# Side-chain replacements in a nanobody designed against a Sen15 domain protein

The target is a tRNA-splicing endonuclease subunit Sen15 domain-containing protein from Agaricomycotina.

Target sequence: MDANVHPAFDAVKPLLTKYPATAASLYQTYNDILHAQQWTDLEIIDVPQSGRGVIRGVKPKEELPKLVVPCDLNESLSLGWLSAVFDSISPTPVEVYLGIVSSDSSIVYYRLSKGIVKPPM

Starting nanobody, numbered sequentially along the chain: DVQLVESGGGLVQAGGSLRLSCAASGFTFSRALMYWGRQAPGKGREWVSGIIIKLNLTAYASSVKGRFTISRDNAKNTLYLQMNNLKPEDTALYYCAKDSSGFSPYIYWGQGTQVTVSS

Computed backbone of the complex, before any changes:
């Protein structure tokens, strides 16, 4: 079997071609979410206004789906950009996880609302 | 172990300025998501400002936007809150907080530093 053919890649592949600038971050984040983090019910959402695919899935031991926004560390990110990502998803999410992919292939996830995630009070 | 130690509070007249510091240890400071929060007497804790340190991505509560500035010094593992044009309603115990990055829900809190703004 070809080691580079994986069911997760079939879900991701159309967007890798459509958005080459974010392809590596999407591919690496999707595989981490699927294999390392073991999320289920994965979908890839096309978000043309933000020029990327976004991963929707269910965290282990949870019922409600969450969203992961893959980003490369080298991208120019802003609060305005993040707000636009939230506004591009229907229905508008309460929170997302921002996945920042570094050059060493490590990924750091930040839980954010439209703004920065407020701590529980 | 995560430690957050706030300092820089005090008594200041309305219109004045203070700079709060939060000395951090026990985690990779440069990659943290951190907050300032405050609690006035008889009220619940209020979020004030936050920062993703690696990205210098900042946000502010509407009540402080334009007056407060969150910043950091990675060499000193220290988070700052510059508070300008202080008002009596800014009187509170100010807390530094660190979010657990990744998918953990835990938030680490400091002990707080008191800010009192007199008219």
């Amino acid at each position: 079997m070809d080691a580079n053919v994986h069911p997760a890649f079939d879900a991701v592949k159309p967007l890798l071609t459509k958005y080459p600038a974010t392809a590596a971050s999407l591919y690496q984040t999707y595989n981490d979410i699927l294999h390392a983090q073991q999320w289920t019910d994965l979908e890839i959402i096309d978000v043309p206004q933000s020029g990327r695919g976004v991963i929707r899935g269910v965290k282990p031991k949870e019922e409600l789906p969450k969203l992961v926004v893959p980003c490369d560390l080298n991208e120019s990110l802003s609060l305005g950009w993040l707000s636009a990502v939230f506004d591009s998803i229907s229905p508008t999410p309460v929170e997302v996880y921002l996945g920042i992919v570094s050059s060493d292939s490590s990924i750091v996830y930040y839980r954010l609302s439209k703004g920065i995630v407020k701590p529980p009070m | 172990d995560v430690q957050l130690v706030e300092s820089g509070g005090g008594l200041v007249q309305a219109g004045g300025s203070l700079r709060l510091s939060c000395a951090a240890s026990g985690f990779t400071f440069s990659r943290a998501l951190m907050y300032w929060g405050r609690q006035a007497p008889g009220k619940g804790r209020e979020w004030v400002s936050g920062i993703i340190i690696k990205l210098n991505l900042t946000a502010y509560a509407s009540s402080v936007k334009g007056r407060f500035t969150i910043s950091r010094d990675n060499a000193k593992n220290t988070l700052y809150l510059q508070m300008n044009n202080l008002k009596p309603e800014d009187t509170a115990l100010y807390y530094c907080a660190k979010d657990s990055s990744g998918f953990s829900p835990y938030i680490y809190w400091g002990q707080g530093t008191q800010v009192t703004v007199s008219s």

Every structure and every effect on binding below is a computed prediction, presumably a sensible estimate, but not a measurement.

## Round 1: F103->M/I107->A

Computed binding goes down sharply, and the starting nanobody remains the working design. In the binder's CDR3, F103 nestles among target I33, Q37, W39, K59, Y97 and Y109, while I107 rests on target P119. The variant cannot be placed reliably on the target. Flexible methionine may substitute poorly for a flat ring in this aromatic pocket, and alanine may fall short of the proline, but the two effects cannot be separated.

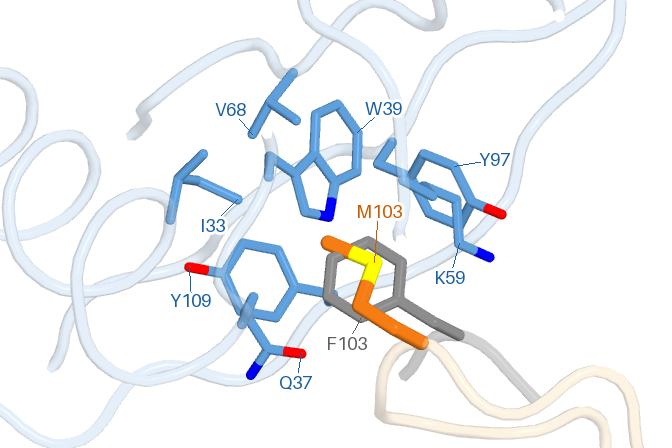
F103->M among target I33, Q37, W39, Y97 and Y109, with the old side chain gray, the new one orange and target residues blue. These views use one predicted model apiece and draw its polar contacts as dashes; a bond that most other predictions lack is treated as absent in the text.

## Round 2: K54->W/S100->A

This pair gives a better predicted binder and becomes the working design. In CDR2, K54 contacts only target L73, whereas tryptophan also reaches target I100, S102 and V108. Binder position 100, in CDR3, has no persistent contact as serine or alanine, and binder F103 loses target K59. The likeliest source of the gain is the broad indole covering a largely nonpolar strand surface, although it is not tested alone.

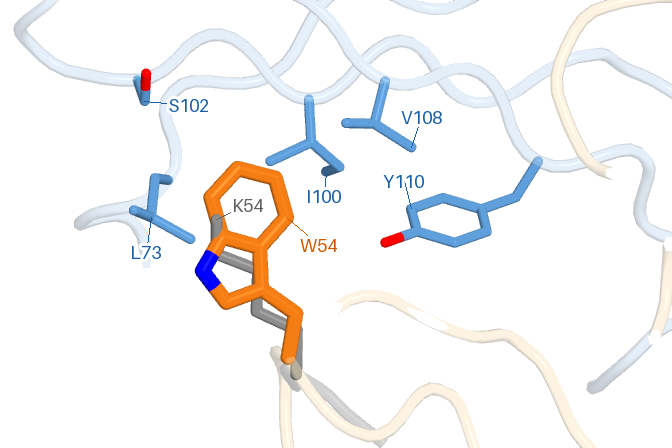
K54->W with target L73, I100, S102, V108 and Y110.

## Round 3: Y35->F/Y106->T

The variant is superior by the score, and both replacements are carried forward. Y35 in CDR1 lies against target V117 and P119; phenylalanine, lacking the hydroxyl, only grazes target P119 and M121. Position 106 in CDR3 makes no lasting contact in either form. Elsewhere, binder F103 regains target K59 and binder W47 loses target P119. A less polar ring may suit this hydrophobic stretch, but the contacts do not clearly explain the gain.

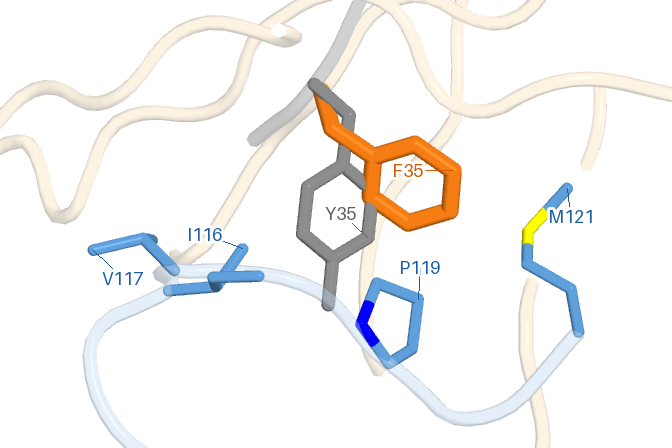
Y35->F beside target I116, V117, P119 and M121.

## Round 4: L33->E/F35->N

The result is a much poorer predicted binder and is set aside. L33 in CDR1 contacts target Y110 and V117. Glutamate keeps Y110 and hydrogen-bonds to the target R111 backbone but loses V117, while asparagine at binder position 35 has no stable contact. Binder D99 gains a salt bridge to target R111, yet binder I52, L57 and A59 lose target L112, S78 and L79, respectively. The new polar bonds apparently do not repay the lost packing and the cost of shielding polar groups from water.

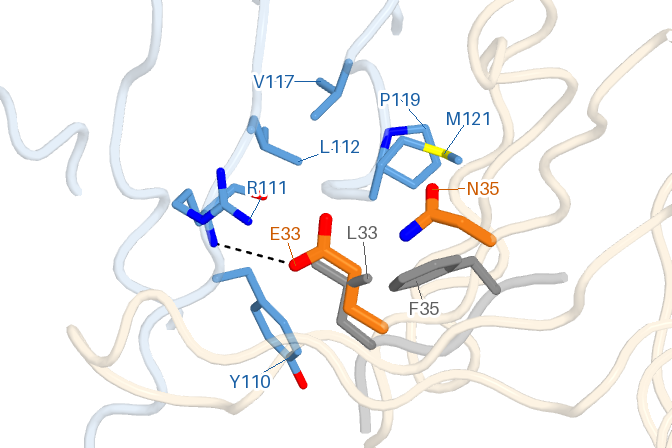
L33->E/F35->N with target Y110, R111, V117, P119 and M121.

## Round 5: L57->V

Computed binding falls steeply, so leucine stays. L57 in CDR2 sits against target S78 and L79, and with valine no dependable binding arrangement emerges. Valine is also hydrophobic, but it is shorter and branches closer to the backbone. This single replacement suggests that the site depends on reach and shape as well as nonpolar character.

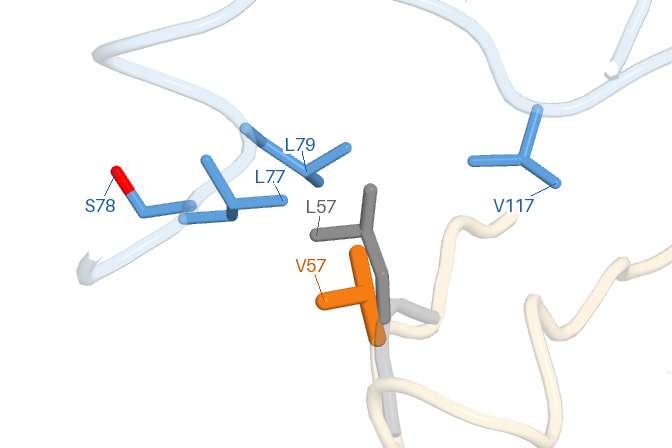
L57->V near target L77, S78, L79 and V117, with the variant laid onto the earlier design's pose.

## Round 6: R31->I

By the score this variant is far inferior, and arginine is retained. R31 in CDR1 hydrogen-bonds to target S106 and, through its backbone, to target Y110. Isoleucine trades both bonds for contact with target V108. Binder W54 also loses target S102 and V108, and binder I52 loses Y110. Although new contacts appear, including the salt bridge from binder D99 to target R111, they seem a poor exchange for the hydrogen bonds and the CDR2 packing.

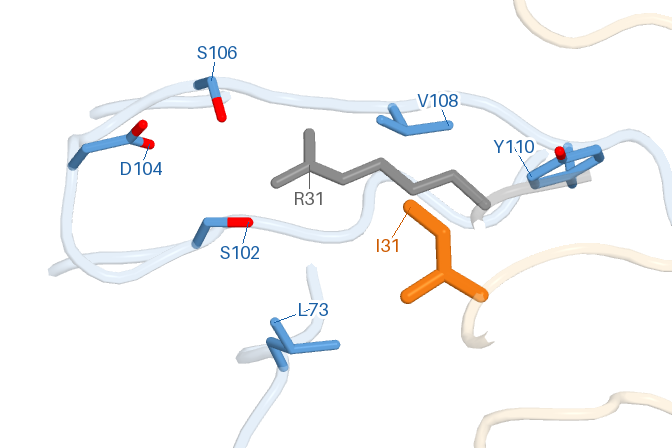
R31->I with target S102, D104, S106, V108 and Y110.

## Round 7: I107->T

Threonine makes a far poorer predicted binder and is not kept. I107 in CDR3 only brushes target P119 in the working design, yet the variant has no well-defined position on the target. So light a contact does not explain so large a loss. One possibility is that a hydroxyl here disturbs nonpolar packing that supports the CDR3 loop.

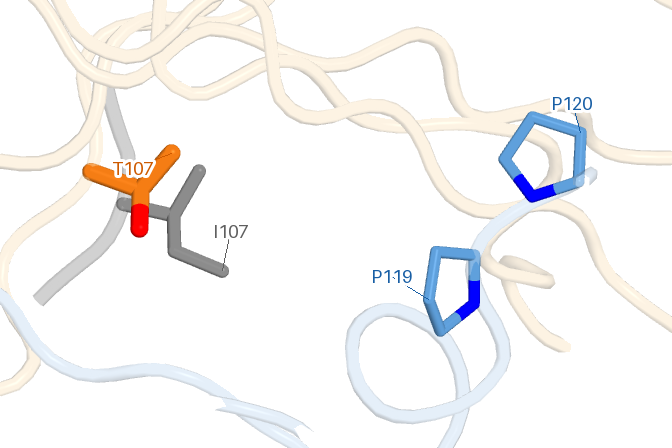
I107->T beside target P119 and P120.

## Round 8: L55->F/D99->T

Computed binding drops a long way, leaving the working design unchanged. L55 in CDR2 contacts target L77 and I100, and phenylalanine adds target L73. In CDR3, threonine reaches target P119, where D99 has no persistent contact. However, binder W54 loses target I100 and S102 while gaining a hydrogen bond to the L73 backbone, and binder I52 loses target Y110. The larger ring may displace its neighbours, though a contribution from D99->T cannot be excluded.

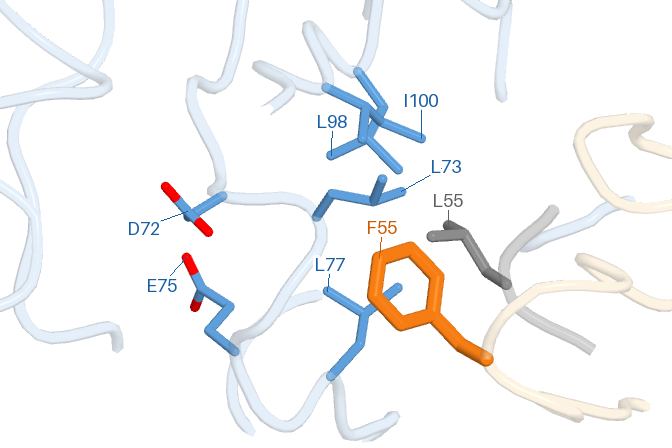
L55->F with target L73, L77, L98 and I100.

## Round 9: R31->A

The alanine variant is much inferior by the score and is discarded. It removes the side chain that hydrogen-bonds to target S106. The backbone bond to target Y110 could survive in principle, but the modelled complex is too uncertain to tell. Since alanine and isoleucine both fare badly, the loss of arginine's long polar side chain is a likelier cause than crowding.

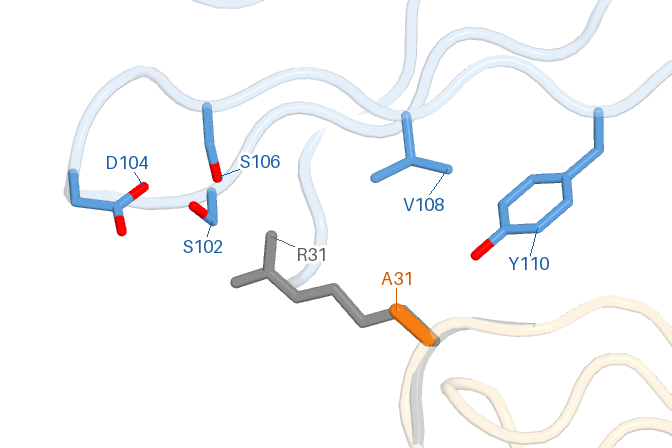
R31->A near target D104, S106 and Y110, with the variant superimposed on the earlier design's pose.

## Round 10: L33->V/I51->F

Together these yield a much poorer predicted binder, and neither is adopted. Binder L33 contacts target Y110 and V117, and I51 in CDR2 lies at the margin of V117. No trustworthy complex is predicted after the change. Valine may be too short to span the two target residues, or phenylalanine may crowd the base of CDR2.

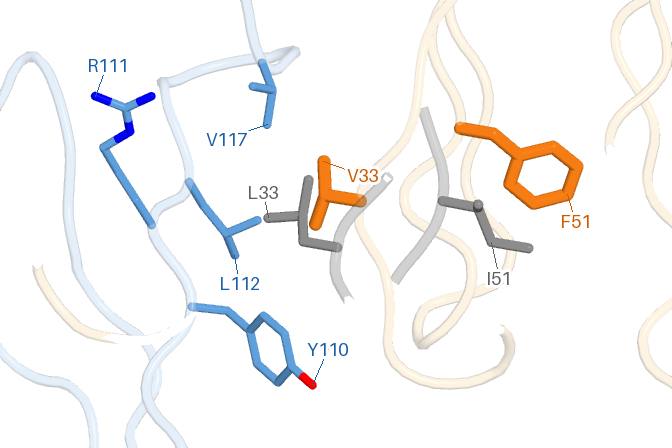
L33->V/I51->F with target Y110, R111, L112 and V117.

## Round 11: L33->I/F103->W

Computed binding goes down heavily, and the working design stands. Binder F103 fills the pocket lined by target W39, Y97 and Y109, and its backbone hydrogen-bonds to target K59. The variant's placement is unresolved. Tryptophan may be too large for the pocket, while the altered branching at binder position 33 may spoil leucine's fit against target Y110 and V117. Either could account for the loss.

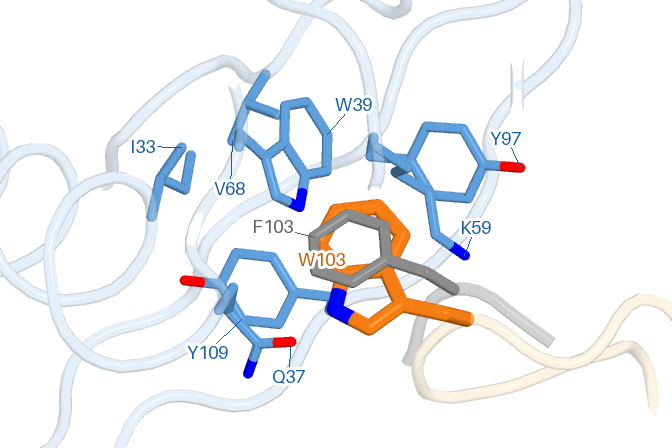
F103->W among target I33, Q37, W39, K59, Y97 and Y109.

## Round 12: R31->Q/S101->M

This pair is far inferior by the score and is dropped. Beforehand, binder R31 bonds to target S106 and Y110, and S101 in CDR3 lightly contacts target Y109 and Y110; afterwards, no contacts can be assigned with confidence. Glutamine can form hydrogen bonds but lacks arginine's length and charge, so polarity alone may not suffice. The added bulk of methionine is an equally open explanation.

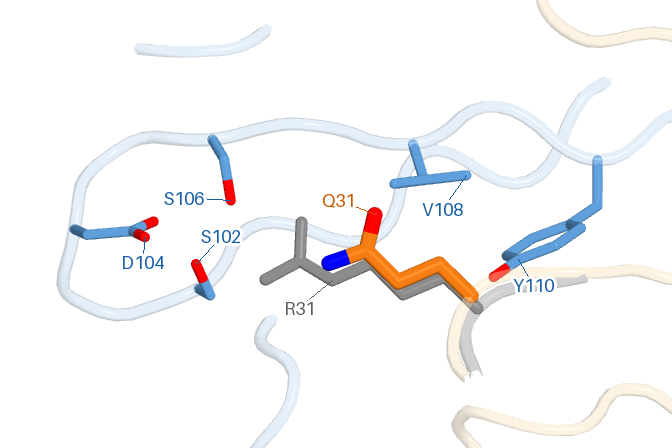
R31->Q near target D104, S106 and Y110, with the variant overlaid on the earlier design's pose.

## Round 13: L57->D/F103->L

A large fall in computed binding follows, so both original residues stay. The variant finds no convincing orientation on the target. Aspartate would put a charge where binder L57 meets target S78 and L79, and leucine would remove the ring that binder F103 sets among target W39, Y97 and Y109. Both are plausible liabilities, and their shares are unknown.

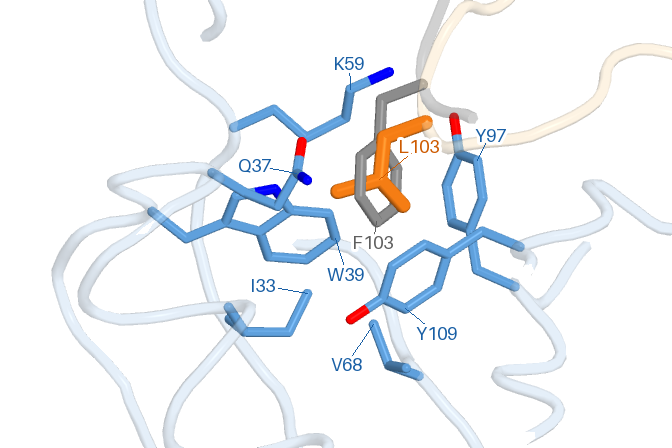
F103->L with target I33, Q37, W39, Y97 and Y109.

## Round 14: L33->Y/G102->Y

The double tyrosine variant is a far poorer predicted binder and is not pursued. G102 in CDR3 forms a backbone-to-backbone hydrogen bond with target Y109, a close approach that may depend on glycine's small size and flexibility. Tyrosine could also overfill the space that binder L33 occupies by target Y110 and V117. With no reliable model of the new complex, both ideas remain inferences.

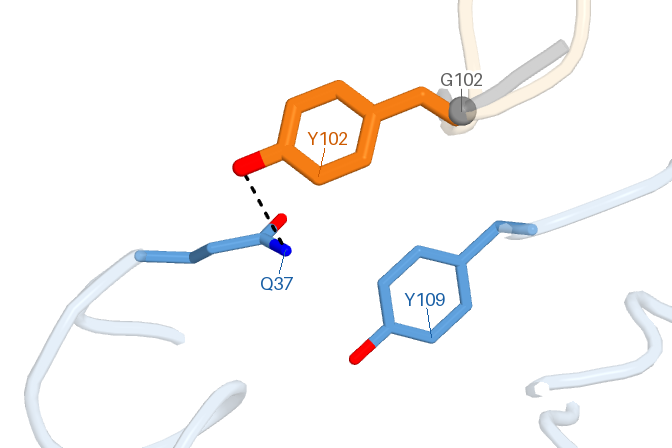
G102->Y beside target Q37 and Y109.

## Round 15: L55->I

Computed binding goes up, and the replacement enters the working design. Leucine at this CDR2 position contacts target L77 and I100, whereas isoleucine contacts only L77, so the contacts do not explain the improvement. Isoleucine may fit more comfortably beside binder W54, which would agree with the disturbance seen when the bulkier phenylalanine is present in round 8.

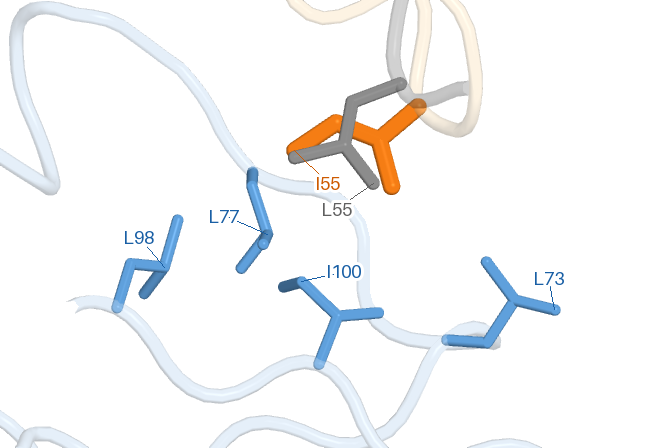
L55->I with target L73, L77, L98 and I100.

## Round 16: I52->L/I107->F

By the score the variant is greatly inferior, and both isoleucines remain. I52 in CDR2 contacts target Y110, L112 and V117, but leucine merely skims V117. Position 107 in CDR3 meets target P119 with either side chain. Nearby, binder W47 loses target I116, and binder L57 shifts from target V117 to I116. The lost packing at position 52 is the more evident cause, although the pair does not isolate it.

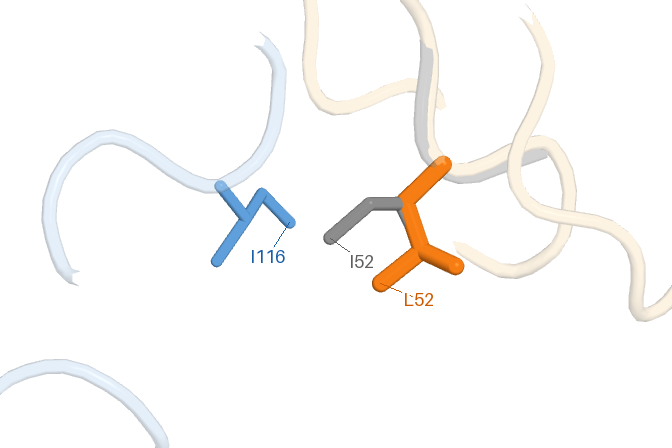
I52->L near target I116, with the old binder laid onto the new pose.

## Round 17: L57->Y/T58->V

These CDR2 replacements give a poorer predicted binder and are not carried forward. Tyrosine keeps leucine's contacts with target L79 and V117 but loses S78, and valine gives up threonine's slight contact with L79. Binder R31 also loses its bond to target S106, while binder I52 and A59 lose target L112 and L79, respectively. The larger ring may be accommodated only by shifting the rest of the interface.

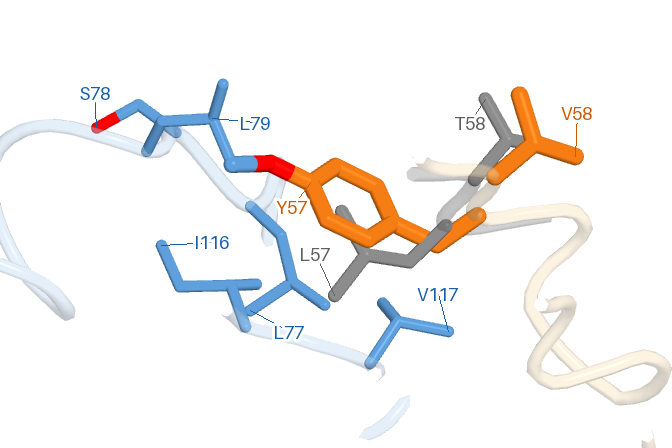
L57->Y/T58->V with target L77, S78, L79, I116 and V117.

## The design with Y35->F/K54->W/L55->I/S100->A/Y106->T

The best design overall is the working design from round 15, which combines the replacements of rounds 2, 3 and 15. It is a far better predicted binder than the starting nanobody, and its interface is modelled with confidence.

Final sequence: DVQLVESGGGLVQAGGSLRLSCAASGFTFSRALMFWGRQAPGKGREWVSGIIIWINLTAYASSVKGRFTISRDNAKNTLYLQMNNLKPEDTALYYCAKDASGFSPTIYWGQGTQVTVSS

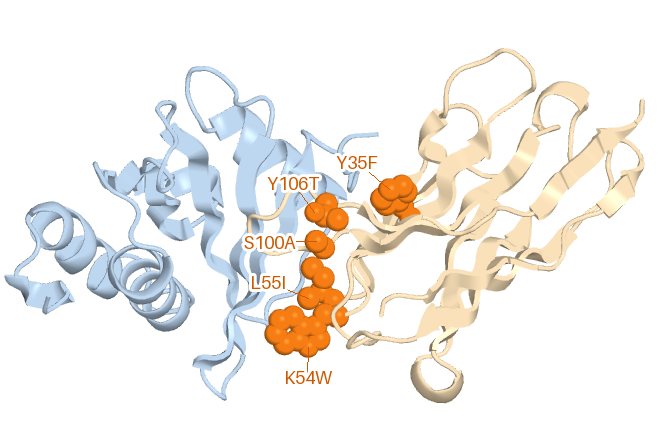
The whole final complex, with the target pale blue, the binder pale orange and side chains that differ from the start as orange spheres.

## What the target wants from a binder

The predictions favor closely fitted nonpolar side chains, especially in CDR2. They prefer tryptophan at binder position 54, over target L73, I100, S102, V108 and Y110, and isoleucine at 55, against target L77. They also favor keeping binder I52 on target Y110, L112 and V117, and binder L57 on target S78, L79 and V117. Binder F35, R45, W47, A59, I107 and W109 together cover the target's terminal stretch from I116 to M121.

In CDR1, the favored residues are arginine at 31, hydrogen-bonded to target S106 and Y110, and leucine at 33, against Y110. In CDR3, they are glycine at 102, paired with the target Y109 backbone, and phenylalanine at 103, in the aromatic pocket. The evidence for binder positions 33, 35, 52, 54, 102 and 103 comes only from paired replacements and is less direct.

The clearest things to avoid are alanine or isoleucine at binder position 31, valine at 57 and threonine at 107, each of which alone sharply lowers computed binding. The predictions also appear to disfavor charges at the nonpolar contacts, and bulk that adds a local contact while dislodging its neighbours. Even conservative hydrophobic replacements can move computed binding in either direction, so side-chain shape deserves as much attention as hydrophobicity.